# Where a strand meets a helix: an antibody Fv against a PqqD family protein

The surface covered here is a patch where a β-strand lies beside a helix. Greasy side chains fill much of it, backbone groups along the strand are open to hydrogen bonding, and acidic residues sit around the edges. It belongs to a PqqD family protein from Bacteria candidate phyla, and the binder is an antibody Fv. Every structure and every verdict on binding below comes from computation; nothing was measured at the bench.

Target: MEESFKPRISCRFKIRQDIESWIGFFETRGVLTFNEAGAFIAGQMEGGKTIRQIGEAAKDRFPNMEDPMNEVISIAEQLKEAGLFE

Starting binder, heavy then light variable domain: VH: QVQLVQSGAEVKKPGSSVKVSCKASGGTFSNSTISWVRQAPGQGLEWMGGIFPKYRDTNYAQKFQGRVTITADESTSTAYMELSSLRSEDTAVYYCARSLLNTDKPIYYNYDGIAIWGQGTTVTVSS VL: QSALTQPASVSASPGQSITISCTGTSSEFGKTQTFSWYQQHPGKAPKLLIFDVSKRPSGVSHRFSGSKSGNTASLTISGLQAEDEADYYCASWRLFTPAVFGTGTKVTVL

Folding the sequences together gives this model.
């Protein structure tokens, strides 16, 4: 996936924090669970930021993350393959 | 830690319905999905559907859409599966089972990793 | 209807390694991204061996490993032991299409 790509998750998909978990709802169906870093990264995928910019934001927010760019690309590819991109 | 205890065996006539209960003890009931999986004699496993109890969110396999109803009661930590219009080919052992809570991964499918299984409920459909 | 195809049976001698394949197909709204594996001894409920393609839950022997290539998952059992004689099922999960179990593989230890 190109670093210049601007991922945009469907507006029918929402991530909500629930105590210790971040639950991804497609409409009303709670289909995915995210950890804190995953929820942050996915939440940046609103169509206005490139993969590179999201990686920079993830590094700033989670400075101990080993490979922010790889994590962003991995999450973006998983969401794309799941059919959640617009 | 979590145990799932199911209701007892049932003998049913064709055309009737069956409702199997699945009571959870230990751990948190509502924070993960509960699946219903059946196994006919000498056959493989067949996923029927599941529920995320906290949100009452259900998913059904297409084969059972319209015949199966899965519900949960958080106050009693009990999930239910009701199968209607029973036929002889519905004779099977019916399992409830719970998926893993929490994963180290940034993203996780809520129905993956079915880890805690009930003892099974034998349903026999005969005329 | 999507199905996950497994070989009907596999056999080997104690100490050998075996690999069980599990092949699925793409769905209209997504691809199979994850696989899990279950062991079932006669008369007992299934036991989770592998989830998220390759992860072992606590208490599962390192002799069990999982991998994936495309829509094909593989379970490898190394150092085969008598108690590994059982039925093995893969399962796949998708966001919009309910997942299915594989057709099952009977493992026989010679």
């Amino acid at each position: 996936m190109e670093e210049s790509f601007k991922p945009r998750i469907s507006c029918r998909f929402k991530i909500r924090q629930d105590i210790e978990s971040w639950i991804g709802f497609f409409e009303t169906r709670g289909v995915l669970t995210f950890n804190e870093a995953g929820a942050f990264i996915a939440g940046q995928m609103e169509g206005g930021k490139t993969i590179r910019q999201i990686g920079e934001a993830a590094k700033d927010r989670f400075p101990n993350m080993e490979d922010p760019m790889n994590e962003v690309i991995s999450i973006a590819e998983q969401l794309k393959e799941a059919g959640l991109f617009e | 830690q979590v145990q799932l205890v199911q209701s007892g065996a049932e003998v049913k006539k064709p055309g009737s319905s069956v409702k199997v209960s699945c009571k959870a003890s230990g751990g948190t009931f509502s924070n993960s999905t509960i699946s219903w999986v059946r196994q006919a004699p000498g056959q493989g496993l067949e996923w029927m559907g599941g529920i995320f109890p906290k949100y009452r969110d259900t998913n059904y396999a297409q084969k059972f859409q319209g015949r199966v109803t899965i519900t949960a009661d958080e106050s009693t930590s009990t999930a239910y599966m009701e199968l209607s219009s029973l036929r002889s080919e519905d004779t099977a052992v019916y399992y409830c089972a719970r998926s893993l809570l929490n994963t180290d991964k940034p993203i996780y499918y809520n129905y993956d990793g079915i880890a805690i299984w009930g003892q099974g409920t034998t349903v026999t459909v005969s005329s | 209807q999507s199905a996950l195809t497994q070989p009907a049976s596999v056999s080997a001698s104690p100490g050998q390694s075996i690999t069980i394949s599990c092949t699925g197909t793409s769905s209209e709204f997504g691809k199979t991204q994850t696989f899990s594996w279950y062991q079932q001894h006669p008369g007992k409920a299934p036991k989770l061996l592998i989830f998220d393609v390759s992860k072992r839950p606590s208490g599962v022997s390192h002799r069990f490993s999982g991998s994936k290539s495309g829509n094909t998952a593989s379970l490898t059992i190394s150092g085969l032991q008598a108690e590994d004689e059982a039925d093995y099922y893969c399962a796949s999960w998708r966001l919009f299409t309910p997942a299915v179990f594989g057709t099952g593989t009977k493992v026989t230890v010679l």

Numbering runs sequentially along each chain, so it won't match standard antibody schemes. Binder residues carry the prefix H: or L:, and target residues have none.

In the starting model, the third heavy-chain loop (CDR-H3) ran along the target strand. H:Pro106, H:Tyr108 and H:Asn110 made backbone pairings with Asn35, Thr33 and Val31, while H:Ile107 packed against Leu32, Phe34 and Leu79. H:Lys54, in CDR-H2, formed a salt bridge with Asp18. On the light chain, L:Leu95 and L:Phe96 added greasy contacts. That was the first baseline.

## 1. H:Asn110 to valine

The first mutation was H:asparagine 110 to valine, in CDR-H3. The asparagine paired with Val31 through its backbone, and its side chain hydrogen-bonded to Thr33 and to the backbone of Gly30.

Swapped into the baseline, the change was predicted not to alter binding, and the baseline stayed. Valine kept only a marginal contact with Thr33. The modelled pose shifted, bringing H:Tyr55 and H:Asp57 against Val31. Those new contacts may have compensated for the lost polar ones, though the contacts don't settle it.

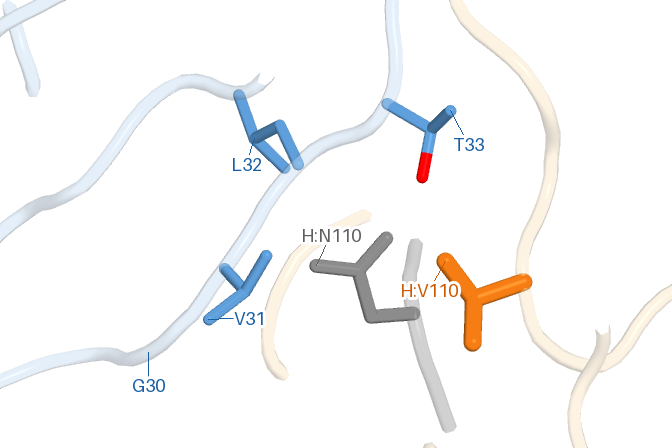
In this close-up of H:asparagine 110 to valine, the old side chain is gray, the new one orange, and target residues Gly30, Val31, Leu32 and Thr33 are blue. Dashes in these pictures mark polar contacts in a single prediction; the discussion ignores those that don't recur across predictions.

## 2. L:Lys31 to tyrosine

Next came L:lysine 31 to tyrosine, in CDR-L1. The lysine held Glu81, on the target helix, through a hydrogen bond between backbones.

Predicted engagement of the target persisted unchanged, so the baseline stayed. Tyrosine was left just grazing Glu81. The missing bond had little visible effect, which suggests that it contributed little in this pose.

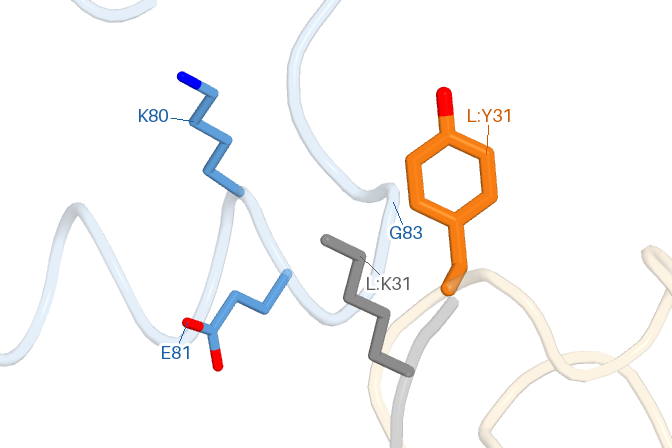
Close-up of L:lysine 31 to tyrosine, with target residues Lys80, Glu81 and Gly83.

## 3. H:Ile107 to leucine

This round tried H:isoleucine 107 to leucine, at the greasy center of CDR-H3. The isoleucine packed on Leu32, Phe34 and Leu79.

With this mutation adopted, the binder was predicted to bind the target more tightly, and leucine 107 entered the baseline. The new side chain packed on Phe34 and Gln78 as the pose shifted. H:Thr103 gained a backbone hydrogen bond to Asn35, and H:Tyr55 and H:Asp57 now packed on Val31. Leucine is as greasy as isoleucine but differently branched, and that shape probably suited the pocket better.

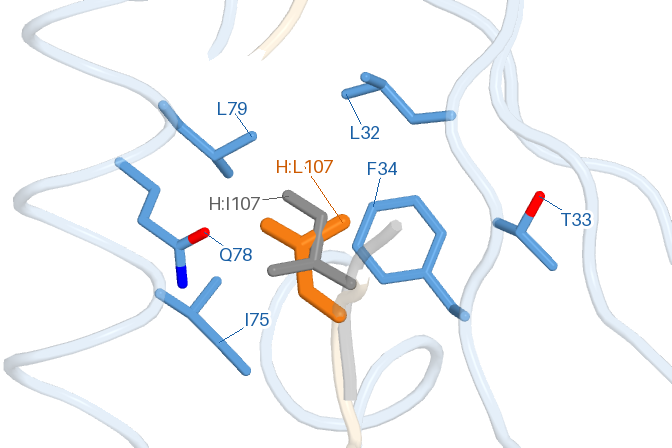
Close-up of H:isoleucine 107 to leucine, with target residues Leu32, Thr33, Phe34, Ile75, Gln78 and Leu79.

## 4. H:Asp57, H:Lys105 and H:Pro106

Three mutations arrived together: H:aspartate 57 to isoleucine, H:lysine 105 to threonine and H:proline 106 to tyrosine. The aspartate, in CDR-H2, packed on Gly30 and Val31. In CDR-H3, the lysine only brushed Asn35, while the proline paired with Asn35 through its backbone and packed on Glu71.

Think of the trio as a predicted downgrade to binding; the baseline stayed. Isoleucine 57 moved to Phe25, and threonine 105 gained a backbone hydrogen bond to Asn35. Tyrosine 106 kept its backbone pairing and spread over Ala37, Gly38, Met65, Glu71 and Ile75. The pose shifted, however, and L:Thr32 lost its packing on Glu77 and Gln78. Fitting the bulky tyrosine may have cost contacts elsewhere, but the three effects can't be separated.

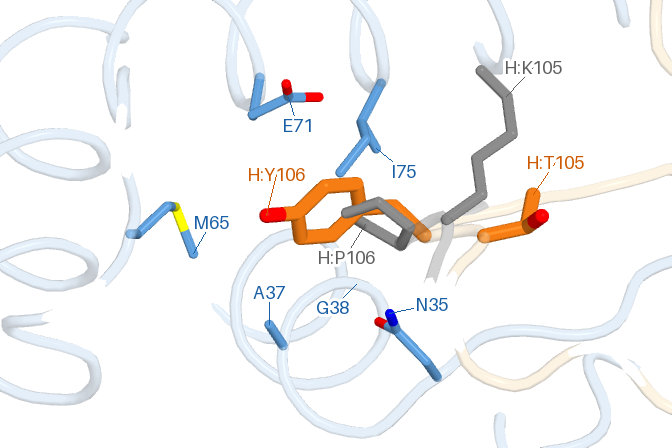
Close-up of H:proline 106 to tyrosine and H:lysine 105 to threonine, with target residues Asn35, Ala37, Gly38, Met65, Glu71 and Ile75.

## 5. H:Pro106, H:Tyr108 and L:Thr32

This round combined H:proline 106 to isoleucine, H:tyrosine 108 to phenylalanine and L:threonine 32 to asparagine. The proline had the same contacts as before. The tyrosine paired with Thr33 through its backbone and packed on Thr33 and Phe34. The threonine, in CDR-L1, packed on Glu77, Gln78 and Glu81, with a hydrogen bond to Glu81.

Predicted binding by the triple variant trailed that of the baseline, which was kept. Isoleucine 106 packed on Asn35, Gly38, Glu71 and Ile75, and phenylalanine 108 kept its pairing but lost Phe34. Asparagine 32 packed on Glu81 alone. The thinner contact with the helix at L:32 is a plausible cause, though not an isolated one.

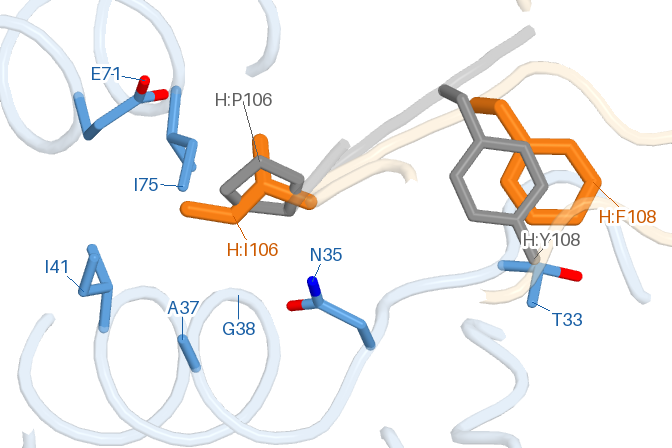
Close-up of H:proline 106 to isoleucine and H:tyrosine 108 to phenylalanine, with target residues Thr33, Asn35, Ala37, Gly38, Ile41, Glu71 and Ile75.

## 6. H:Lys105, L:Trp93 and L:Leu95

The mutations were H:lysine 105 to arginine, L:tryptophan 93 to lysine and L:leucine 95 to isoleucine. H:Lys105 grazed Asn35. In CDR-L3, the tryptophan had no steady target contact, while the leucine packed on Leu32, Gln78 and Ala82.

Swapped into the baseline together, they were predicted to boost binding, and all three were carried forward. Arginine 105 made a backbone hydrogen bond to Asn35, although the matching bond from H:Thr103 disappeared. Lysine 93 still touched nothing steadily. Isoleucine 95 kept its neighbors and added Leu79, a greasy match that may have helped. No single mutation can take the credit.

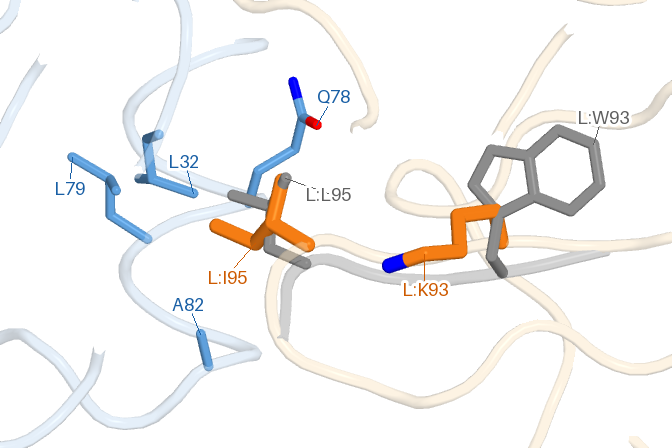
Close-up of L:leucine 95 to isoleucine and L:tryptophan 93 to lysine, with target residues Leu32, Gln78, Leu79 and Ala82.

## 7. H:Tyr109, L:Lys31 and L:Thr32

Here H:tyrosine 109 became leucine, L:lysine 31 became arginine and L:threonine 32 became methionine. The tyrosine, in CDR-H3, hydrogen-bonded to and packed on Gln78. The lysine now formed a salt bridge with Glu77, and the threonine packed on Glu77, Gln78 and Glu81.

Predicted engagement of the target by the triple variant held steady, and the baseline stayed. Leucine 109 barely reached Gln78, arginine 31 preserved the salt bridge, and methionine 32 kept Glu77 and Gln78. Retaining a positive charge beside Glu77 probably helped to hold this edge together, but the group could also hide opposing effects.

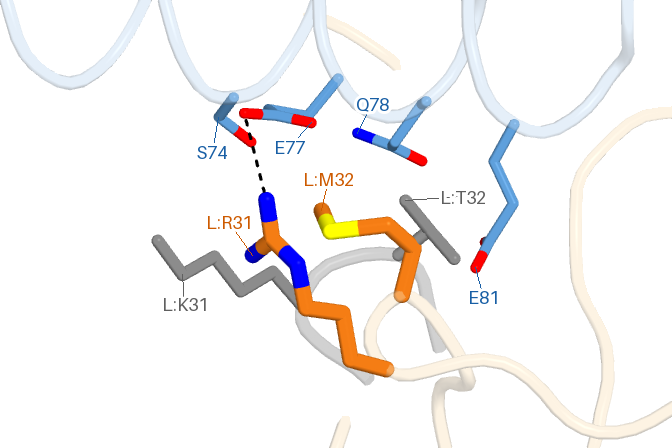
Close-up of L:threonine 32 to methionine and L:lysine 31 to arginine, with target residues Ser74, Glu77, Gln78 and Glu81.

## 8. H:Thr28 to serine

The mutation was H:threonine 28 to serine, in CDR-H1, where the threonine had no steady contact with the target.

With serine in place, the binder was predicted to bind as before, and the baseline stayed. Serine made no steady contact either. A small change between similar polar residues, away from the interface, would be expected to matter little.

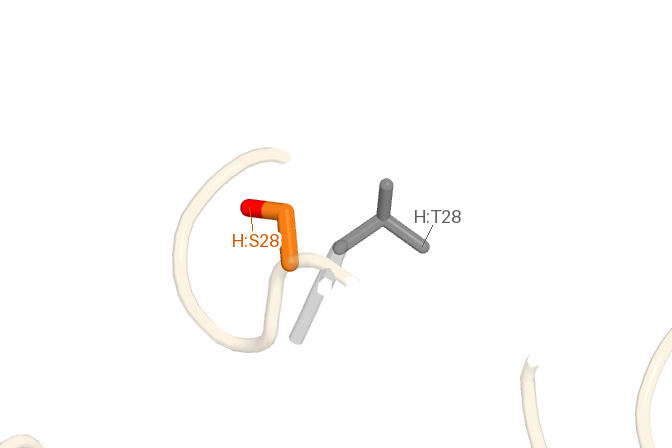
Close-up of H:threonine 28 to serine, with no target residue near enough to be drawn.

## 9. H:Lys54, H:Leu101 and H:Tyr108

This round joined H:lysine 54 to asparagine, H:leucine 101 to arginine and H:tyrosine 108 to serine. The lysine held Asp18 in a salt bridge. The leucine, in CDR-H3, touched nothing steadily, and the tyrosine paired with and packed on Thr33.

Think of the combination as a predicted upgrade to binding; all three mutations joined the baseline. Asparagine 54 lost the contact with Asp18, but arginine 101 formed a salt bridge with Glu20. Serine 108 kept the backbone pairing and added a side-chain hydrogen bond to the backbone of Thr33. Opposite charges at Glu20 offer a sensible partial explanation, though the shares remain unknown.

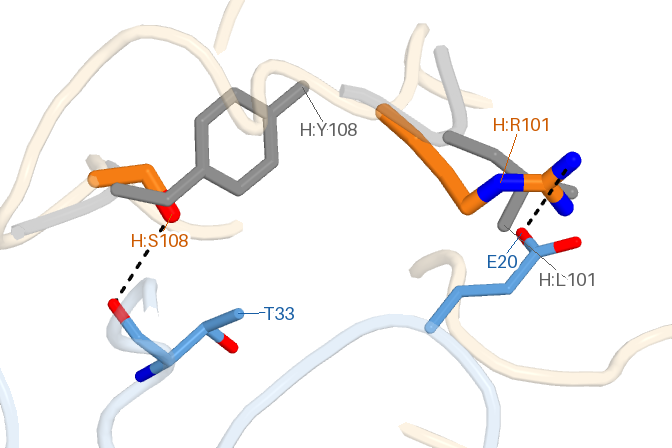
Close-up of H:tyrosine 108 to serine and H:leucine 101 to arginine, with target residues Glu20 and Thr33.

## 10. L:Thr34 to tyrosine

L:threonine 34, in CDR-L1, was changed to tyrosine. The threonine had no steady target contact.

Predicted binding by the tyrosine variant trailed that of the baseline, which was retained. The new side chain did hydrogen-bond to and pack on Gln78. Meanwhile, H:Pro106 lost its packing on Ile75, and L:Thr32 lost a backbone hydrogen bond to Glu81. The much larger side chain probably disturbed neighbors that were already well placed.

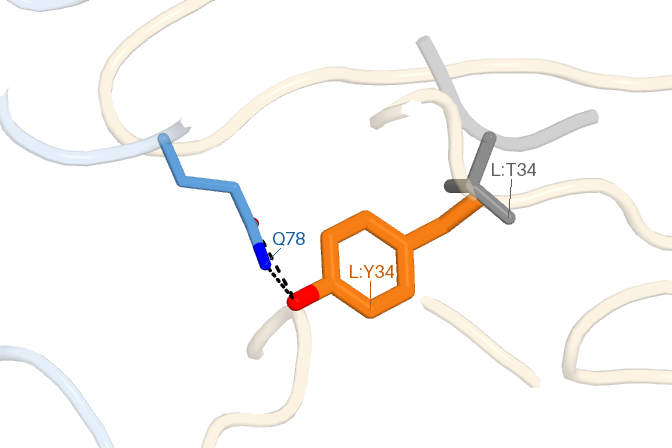
Close-up of L:threonine 34 to tyrosine, with target residue Gln78.

## 11. H:Tyr109 to leucine

H:tyrosine 109 to leucine returned, this time alone and in the newer baseline. The tyrosine hydrogen-bonded to Gln78.

Swapped into the baseline, the change was predicted to impair binding severely, so tyrosine stayed. Leucine barely touched Gln78, and contacts from H:Tyr55, H:Asp57 and H:Thr103 also fell away. Leucine's side chain cannot hydrogen-bond to Gln78, which probably accounts for part of the loss. The same mutation was tolerated in round seven, so its cost seems to depend on its surroundings.

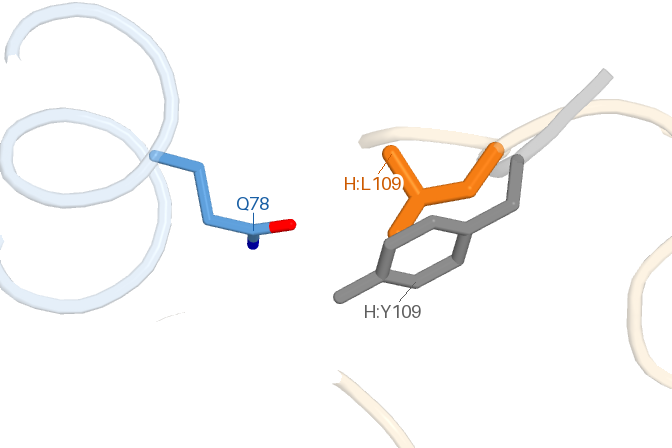
Close-up of H:tyrosine 109 to leucine, with target residue Gln78.

## 12. H:Thr103, H:Asp112 and L:Ile95

The set was H:threonine 103 to lysine, H:aspartate 112 to glycine and L:isoleucine 95 back to leucine. The threonine made a backbone hydrogen bond to Asn35, the aspartate had no steady contact, and the isoleucine packed on Leu32, Gln78, Leu79 and Ala82.

Predicted engagement of the target by this variant waned sharply, and the baseline stayed. Lysine 103 traded its bond to Asn35 for a salt bridge with Glu20, a residue that H:Arg101 already served. Leucine 95 lost Leu79, and glycine 112 touched nothing steadily. Redundant charge and poorer greasy packing may both have contributed.

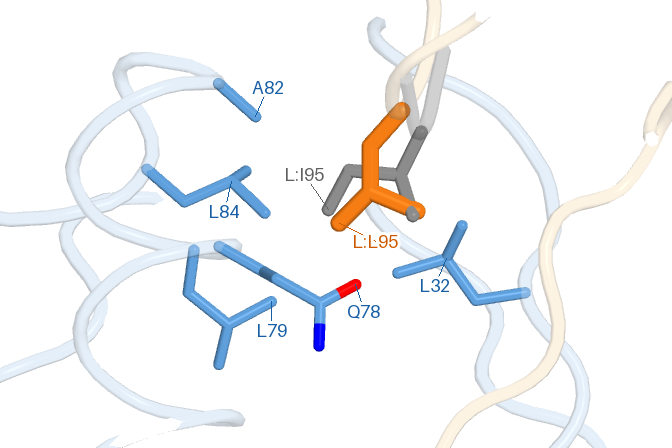
Close-up of L:isoleucine 95 to leucine, with target residues Leu32, Gln78, Leu79, Ala82 and Leu84.

## 13. H:Arg105, H:Pro106 and L:Gly30

These mutations were H:arginine 105 to leucine, H:proline 106 to tyrosine and L:glycine 30 to histidine. Arginine 105 made a backbone hydrogen bond to Asn35, proline 106 paired with Asn35 and packed on Glu71 and Ile75, and the glycine, in CDR-L1, grazed Glu81.

With all three adopted, the binder was predicted to bind far more loosely, and the baseline stayed. Leucine 105 still bonded to Asn35 through its backbone, and tyrosine 106 again spread across Ala37, Gly38, Met65, Glu71 and Ile75. Histidine 30 found no steady contact, while H:Ser108 and L:Lys31 lost hydrogen bonds. As in round four, the bulk at H:106 may have cost more than its added packing returned.

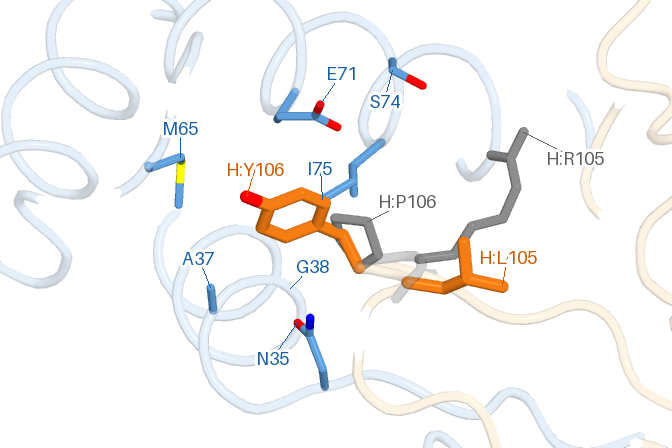
Close-up of H:proline 106 to tyrosine and H:arginine 105 to leucine, with target residues Asn35, Ala37, Gly38, Met65, Glu71, Ser74 and Ile75.

## 14. H:Leu107 to valine

H:leucine 107 was changed to valine. The leucine packed on Leu32, Phe34, Ile75 and Gln78.

Think of this one as a predicted downgrade to binding; leucine stayed in the baseline. Valine reached only Phe34 and Ile75, and side-chain hydrogen bonds from H:Ser108 and H:Asn110 were lost. The shorter side chain probably filled the greasy pocket less well.

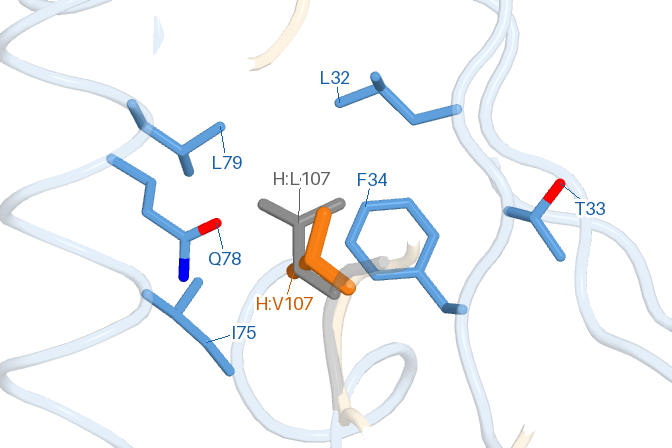
Close-up of H:leucine 107 to valine, with target residues Leu32, Thr33, Phe34, Ile75, Gln78 and Leu79.

## 15. H:Asp104 to lysine

The mutation was H:aspartate 104 to lysine, in CDR-H3, where the aspartate only skimmed Asn35.

Predicted binding by the lysine variant resembled that of the baseline, which stayed as it was. Lysine skimmed Asn35 in the same way. Even a reversed charge seems to matter little here, probably because neither side chain had a firm partner.

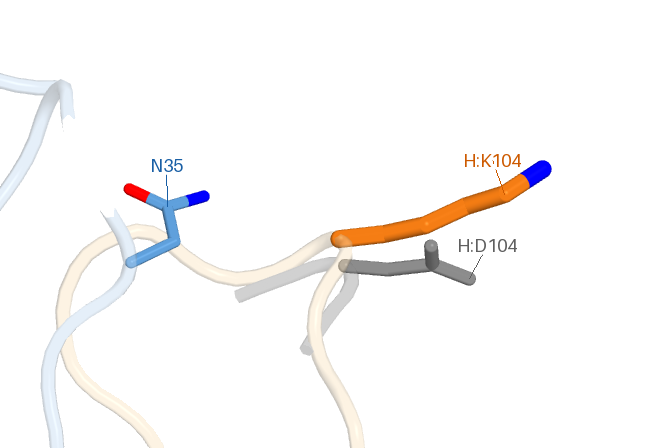
Close-up of H:aspartate 104 to lysine, with target residue Asn35.

## The design that came out on top

The best design overall was the round nine baseline, predicted to bind far better than the start. It carries asparagine 54, arginine 101, arginine 105, leucine 107 and serine 108 on the heavy chain, and lysine 93 and isoleucine 95 on the light chain.

Final binder, heavy then light variable domain: VH: QVQLVQSGAEVKKPGSSVKVSCKASGGTFSNSTISWVRQAPGQGLEWMGGIFPNYRDTNYAQKFQGRVTITADESTSTAYMELSSLRSEDTAVYYCARSLRNTDRPLSYNYDGIAIWGQGTTVTVSS VL: QSALTQPASVSASPGQSITISCTGTSSEFGKTQTFSWYQQHPGKAPKLLIFDVSKRPSGVSHRFSGSKSGNTASLTISGLQAEDEADYYCASKRIFTPAVFGTGTKVTVL

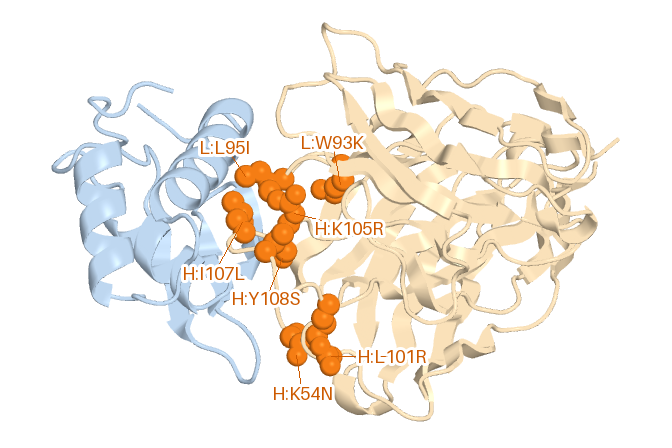
The whole final complex, with the target in pale blue, the binder in pale orange and the side chains that differ from the start as orange spheres.

## What this target wants from a binder

The predictions favor a CDR-H3 that pairs with the target strand through its backbone and places a leucine at H:107, against Leu32, Phe34, Ile75 and Gln78. This is the clearest lesson: isoleucine and valine each ranked lower there in single swaps.

At H:109, they favor tyrosine, which can hydrogen-bond to Gln78, although leucine was tolerated in an earlier combination. At H:106, compact proline looks safer than isoleucine or tyrosine, both of which added packing but appeared only in losing groups. Serine at H:108 and isoleucine at L:95 came with gains, but always in company.

Around the acidic edge, a positive charge at H:101 can meet Glu20, and the group that brought it improved. L:31 looks forgiving. What to avoid is bulk beside contacts that already work, as with tyrosine at L:34, and the assumption that more packing means a better predicted binder.